Mutating a minibinder against 3-hydroxyanthranilate 3,4-dioxygenase

The target is 3-hydroxyanthranilate 3,4-dioxygenase: MQLVNEYWSPKILGEVNSSYVKIFKAKGEFVWHKHENEDEFFLVVKGQLIIKLKSRDITLNEGEFFIVPKNTDHMPYAKEEAHALLFELKQVINTGETTSEKTVENPEWL

The starting binder is: SEDDDERLVRLPPEAGRKFVNKFRAFLDGKATARELVEVLEEAIRDSDNPEPLEALLEVFRQMAERD

Predicted structure:
Amino acid sequence: MQLVNEYWSPKILGEVNSSYVKIFKAKGEFVWHKHENEDEFFLVVKGQLIIKLKSRDITLNEGEFFIVPKNTDHMPYAKEEAHALLFELKQVINTGETTSEKTVENPEWL
Amino acid sequence: SEDDDERLVRLPPEAGRKFVNKFRAFLDGKATARELVEVLEEAIRDSDNPEPLEALLEVFRQMAERD
């Protein structure tokens, strides 16, 4: 993962139809956000990612995936560095409705 | 007790581990996209819920054709 240097900074691996496959590194807390109209697929490839929901936390270990439903507030969290795949529509902005310094509007291709 | 537990899916144990290991090697430049396709196909064959993984597989198949 030398080509992914920043936490919470998705890079595009490829595209199919109207969706991207992206990869990112996680450590610490992202931000609470939601995507009103888009589901978001997370699959963990290294470490552990916790997807915090308002109702409970979803713990993803290596090889596990979870789909955050559209219009669902969530905050990804990793105690130690984790690597995860995202699969989502091309229009999705990582921070959704939330204004943040972590916003990546035009992710780079890997 | 809520419906959101139904969205947590595990890859088949051995095939999932092979995929994860191969994917990390691919990102480090130590494996090819074609090798990644092969192990993901194995994981999908053993999966009870393959449809989200089929879309991911197509992305990697396109990458392998550029090699």

However plausible they seem, all structures and binding effects here are computed, not measured.

1. Problem: Binder Ala55, in helix 3, rests against target Phe87. Is the Ala55→Ile mutant better, worse or the same at binding? Solution: Predicted to be worse. No reliable bound arrangement emerges, perhaps because branched isoleucine crowds this spot. The starting binder remains the working design.

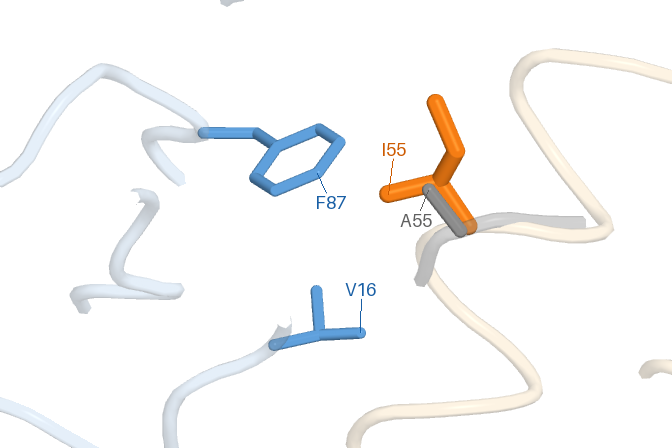
Ala55→Ile laid onto the earlier pose, with the old side chain gray, the new orange, and target Val16 and Phe87 blue. Here and below, any dashes link polar atoms that lie close in one sampled model; a bond that most other predictions lack is treated as absent in the text.

2. Problem: Binder Asp5, in the opening loop, pairs with target Arg56. Arg24, in helix 1, pairs with target Glu62, touches Lys46 and hydrogen-bonds to Val45's backbone. Could Asp5→Tyr with Arg24→Phe tighten the hold? Solution: No, the predicted hold is looser. The binder's placement becomes uncertain. Removing two salt bridges may be why, though neither mutation is tested alone.

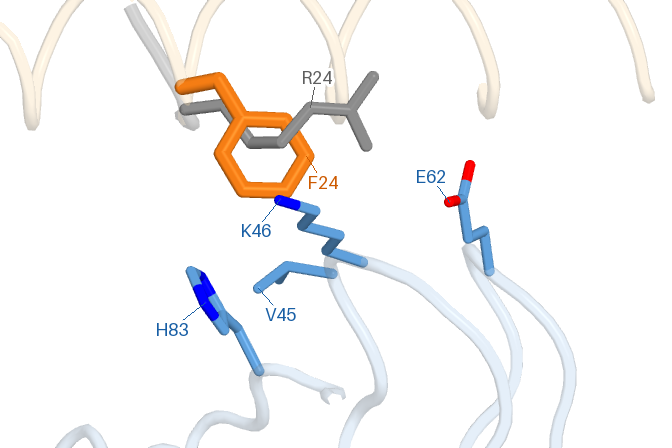
Arg24→Phe beside target Val45, Lys46 and Glu62.

3. Problem: Binder loop residue Glu6 has no lasting target contact. How does Glu6→Gly alter recognition? Solution: Predicted recognition improves, and the mutation is kept. Gly6's backbone hydrogen-bonds to target Arg56, while binder Asp5 gains target Leu53 and Ser55. Glycine's flexibility probably lets the loop resettle, despite some lost packing on target Phe66.

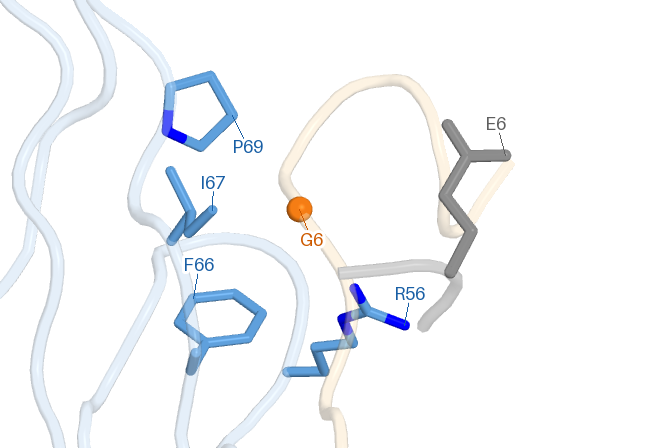
Glu6→Gly near target Arg56 and Phe66, with the old binder laid onto the new pose.

4. Problem: Binder loop residue Leu11 lies against target Gly63, their backbones hydrogen-bonded. Is Leu11→Ser better, worse or the same? Solution: Worse, by prediction. Serine hydrogen-bonds to that backbone but loses the packing, and binder Gly6 and Leu8 lose contacts too. Leucine's bulk may steady the loop.

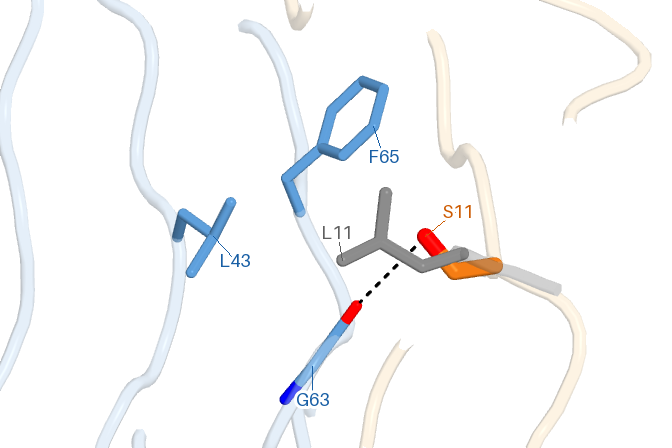
Leu11→Ser beside target Leu43, Gly63 and Phe65.

5. Problem: Binder Val59, in helix 3, nestles against target Gly14, Val16 and Val21. Could Val59→Glu strengthen the grip? Solution: No, a weaker grip is expected. No convincing complex forms, probably because burying a charge against this nonpolar patch is costly.

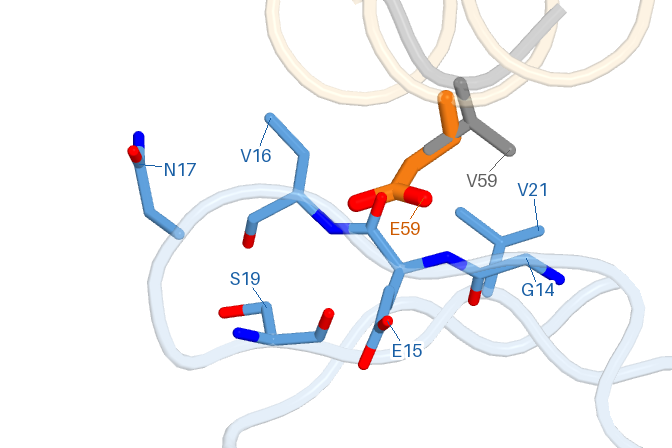
Val59→Glu laid onto the earlier pose, near target Gly14, Val16 and Val21.

6. Problem: Binder Asp5 now touches target Leu53, hydrogen-bonds to Ser55 and pairs with Arg56. What does Asp5→Asn do to recognition? Solution: Predicted recognition is about unchanged, so aspartate stays. Neutral asparagine keeps only the hydrogen bond, suggesting that the salt bridge contributes little.

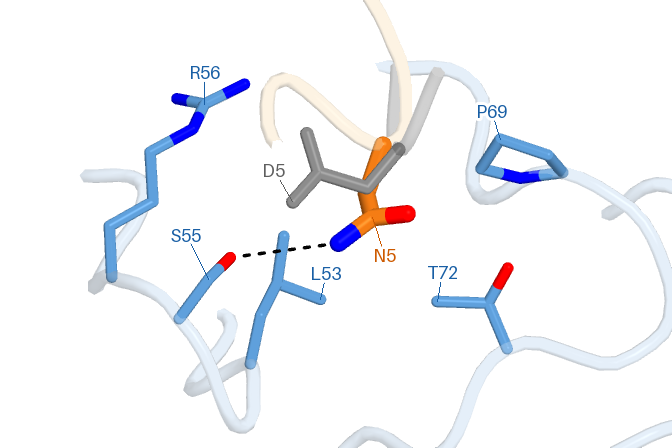
Asp5→Asn beside target Leu53, Ser55 and Arg56.

7. Problem: Binder Ala55 still meets target Phe87. Is Ala55→Pro better than the working design, worse or the same? Solution: Predicted to be better, and carried forward. Proline keeps the same partner. Its compact ring may suit the aromatic surface or stiffen the binder's backbone.

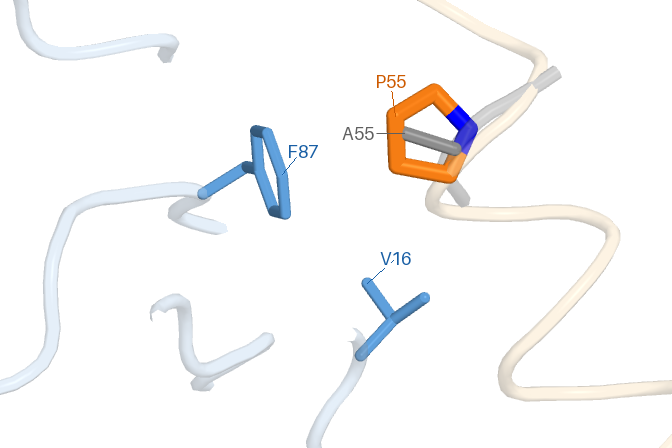
Ala55→Pro beside target Val16 and Phe87.

8. Problem: Binder loop residue Leu8 contacts target Ile58, Leu60 and Glu64. Could Leu8→Val give a tighter hold? Solution: Yes, the computed hold is tighter, and valine is adopted. It gives up target Ile58 and keeps the other two, so contacts alone do not explain the gain. Valine's preference for an extended backbone may help beside the target strand.

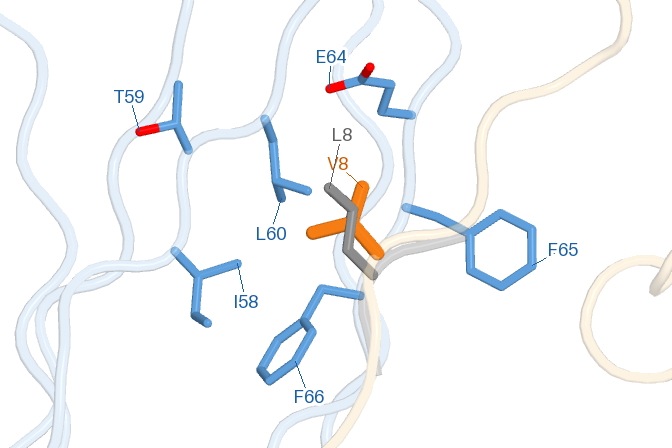
Leu8→Val beside target Ile58, Leu60 and Glu64.

9. Problem: Binder Leu53, in helix 3, leans on target Phe65. How does Leu53→Gly affect recognition? Solution: Predicted recognition worsens greatly. The binder finds no dependable position, plausibly because glycine both removes a hydrophobic contact and loosens the helix.

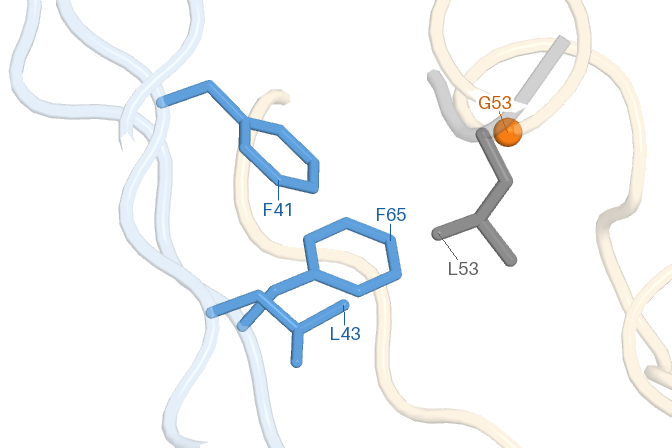
Binder Leu53→Gly laid onto the earlier pose, near target Phe41, Leu43 and Phe65.

10. Problem: Binder Asn49, in the loop before helix 3, grazes target Phe65. Is Asn49→Glu better, worse or the same? Solution: Better in the prediction, so this mutant becomes the working design. Glutamate merely brushes the same residue, leaving the gain unexplained.

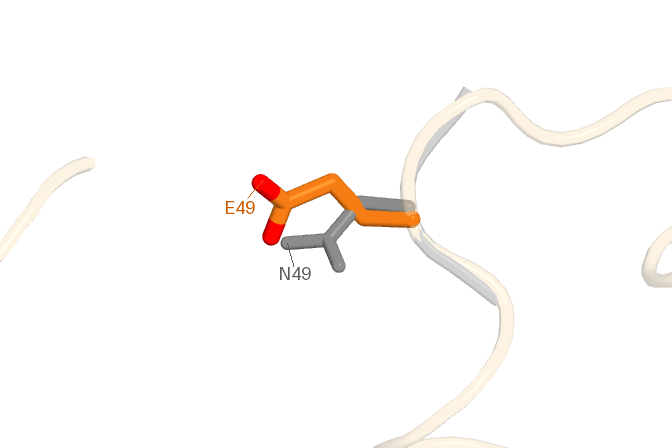
Asn49→Glu, with no target residue close enough to draw.

11. Problem: Binder Lys18, in helix 1, makes no persistent target contact. Could Lys18→Arg tighten the hold? Solution: No, the modelled hold stays similar, and lysine remains. Arginine finds no partner either, and keeping the same charge outside the interface probably changes little.

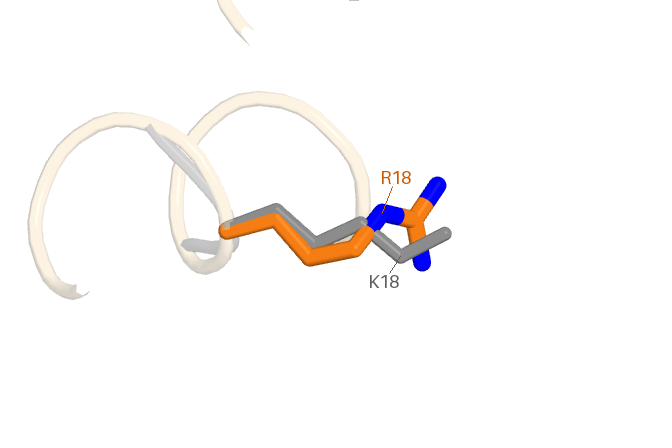
Lys18→Arg, with no target residue near enough to show.

12. Problem: Binder Phe23, in helix 1, covers target Leu13, Ile23, Val45 and Leu85. How does Phe23→Trp alter recognition? Solution: Computed recognition is much the same, so the mutation is dropped. Tryptophan covers the same residues while nearby contacts shift, and its larger ring apparently adds little.

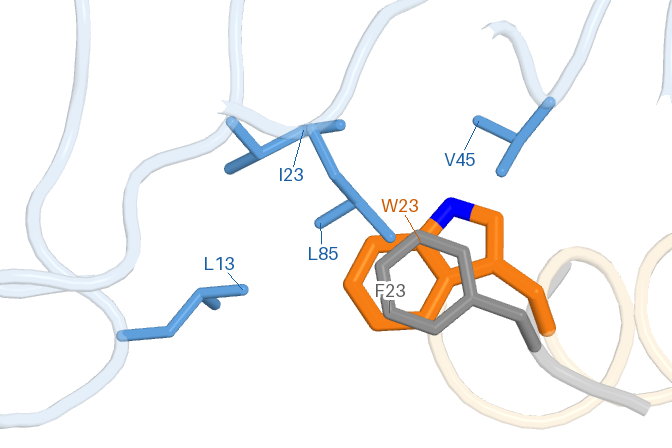
Phe23→Trp beside target Leu13, Ile23, Val45 and Leu85.

13. Problem: Binder Val8 touches target Leu60 and Glu64. Is Val8→Ile better, worse or the same? Solution: Predicted to be about the same, so valine stays. Isoleucine regains target Ile58 without evident benefit. Like valine and unlike leucine, it branches next to the backbone, which may matter more than reach.

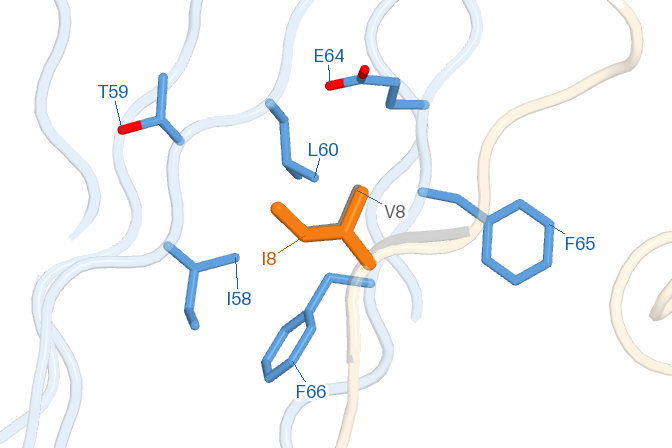
Val8→Ile beside target Ile58, Leu60 and Glu64.

14. Problem: In the binder's opening loop, Arg7 skims target Arg56, Phe65 and Phe66, while Arg10 lies against target Glu64 in a salt bridge. Could Arg7→Trp with Arg10→Met improve the grip? Solution: No, the predicted grip loosens. Tryptophan still only skims, and methionine keeps the packing without the bridge. Lost charge attraction may contribute, but the mutations' effects cannot be separated.

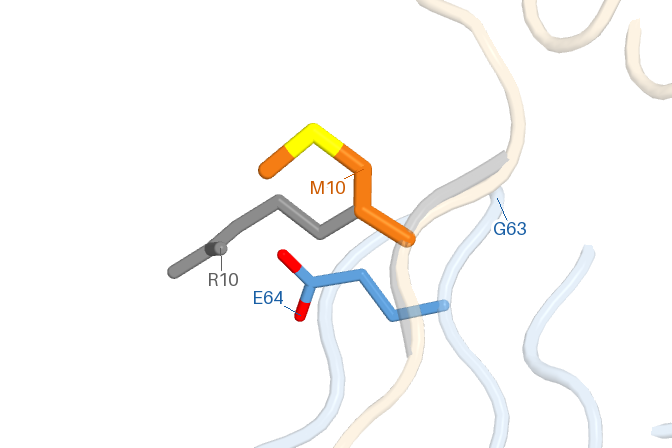
Arg10→Met beside target Gly63 and Glu64.

15. Problem: Binder Leu40, in helix 2, has no regular partner on the target. What does Leu40→Ser do to recognition? Solution: Predicted recognition improves, and serine is kept. It also stays off the target, but binder Phe19 gains target Leu43, binder Val59 trades target Val16 for Leu13, and binder Gln62 hydrogen-bonds to target Glu15's backbone. A smaller residue may let the helices shift.

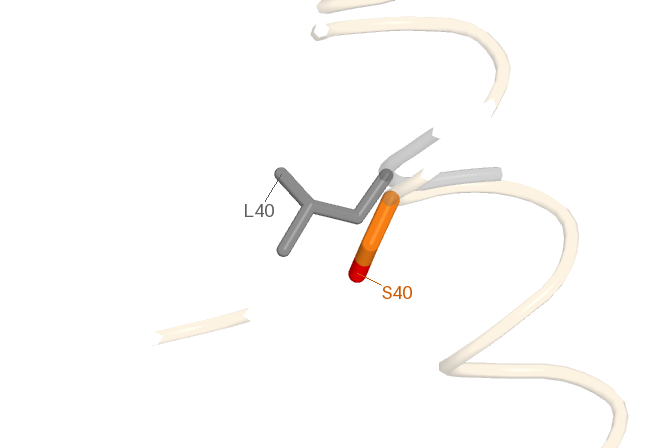
Leu40→Ser, with no target residue within drawing range.

16. Problem: Binder Leu56, in helix 3, presses against target Val21 and Phe41. Is Leu56→Lys better, worse or the same? Solution: Far worse, by prediction. No credible binding arrangement remains, probably because this oily surface cannot compensate for burying lysine's charge.

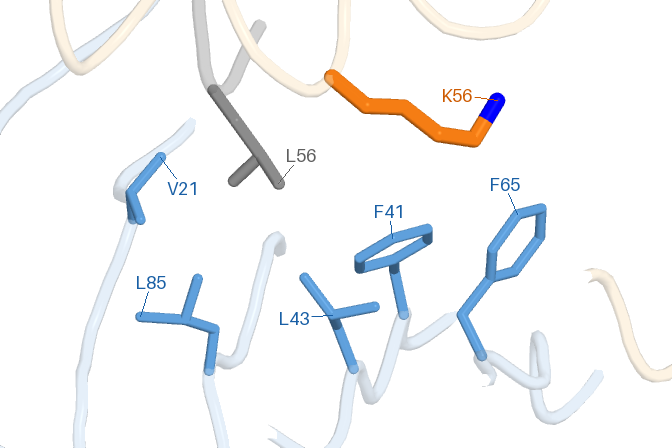
Leu56→Lys laid onto the earlier pose, near target Val21 and Phe41.

17. Problem: Binder Asp5 bonds with target Ser55 and Arg56, and binder Phe23 still covers target Leu13, Ile23, Val45 and Leu85. Could Asp5→Leu with Phe23→Thr tighten the hold? Solution: Yes, a tighter hold is predicted, and both join the working design. Leucine meets target Leu53, Phe66 and Pro69, while threonine retains only target Val45. Binder Ser1 gains backbone hydrogen bonds to target Lys70, Asn71 and Thr72. Better loop anchoring may outweigh the lost packing, though neither mutation can be credited alone.

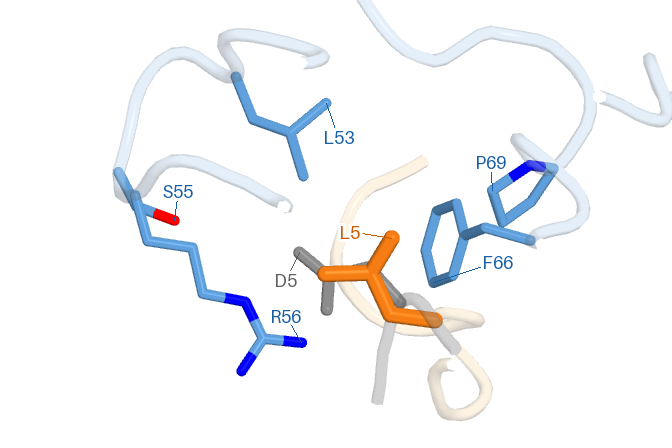
Asp5→Leu beside target Leu53, Phe66 and Pro69.

18. Problem: Binder Arg10 now simply rests on target Glu64, and Phe19, in helix 1, on target Leu43. How does Arg10→Lys with Phe19→Ser alter recognition? Solution: Predicted recognition worsens, so neither is kept. Lysine preserves its contact, serine has no steady one, and binder Ser1 loses its hydrogen bonds, although some contacts appear elsewhere. Losing the aromatic ring is a possible cause, but it is not isolated.

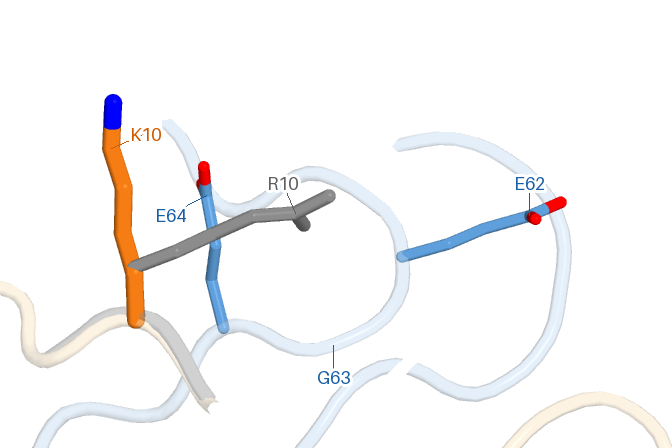
Arg10→Lys beside target Glu62, Gly63 and Glu64.

The best design is mutant 17, predicted to bind far better than the start. It carries Asp5→Leu, Glu6→Gly, Leu8→Val, Phe23→Thr, Leu40→Ser, Asn49→Glu and Ala55→Pro: SEDDLGRVVRLPPEAGRKFVNKTRAFLDGKATARELVEVSEEAIRDSDEPEPLEPLLEVFRQMAERD

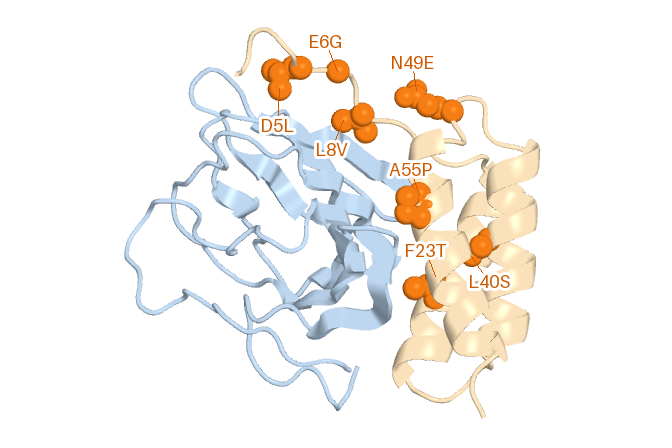
The final complex, with the target pale blue, the binder pale orange and mutated side chains as orange spheres.

What, then, does this target want? The predictions favor a nonpolar face on binder helix 3: Leu53 against target Phe65, Leu56 and Val59 around target Val21, and compact Pro55 against target Phe87. In the opening loop, whose backbone pairs with target Gly63 and Phe65, they favor flexible Gly6, valine or isoleucine at 8, and bulky Leu11. Hydrophobic Leu5 is favored together with Thr23, so position 23 need not be aromatic. Binder Ser40 and Glu49 appear to help indirectly.

The predictions disfavor charge at binder positions 56 and 59, glycine at 53, isoleucine at 55 and serine at 11. Less firmly, since only paired mutations test them, they favor keeping the binder's Arg7, Arg10 and Phe19, along with Arg24 opposite target Glu62.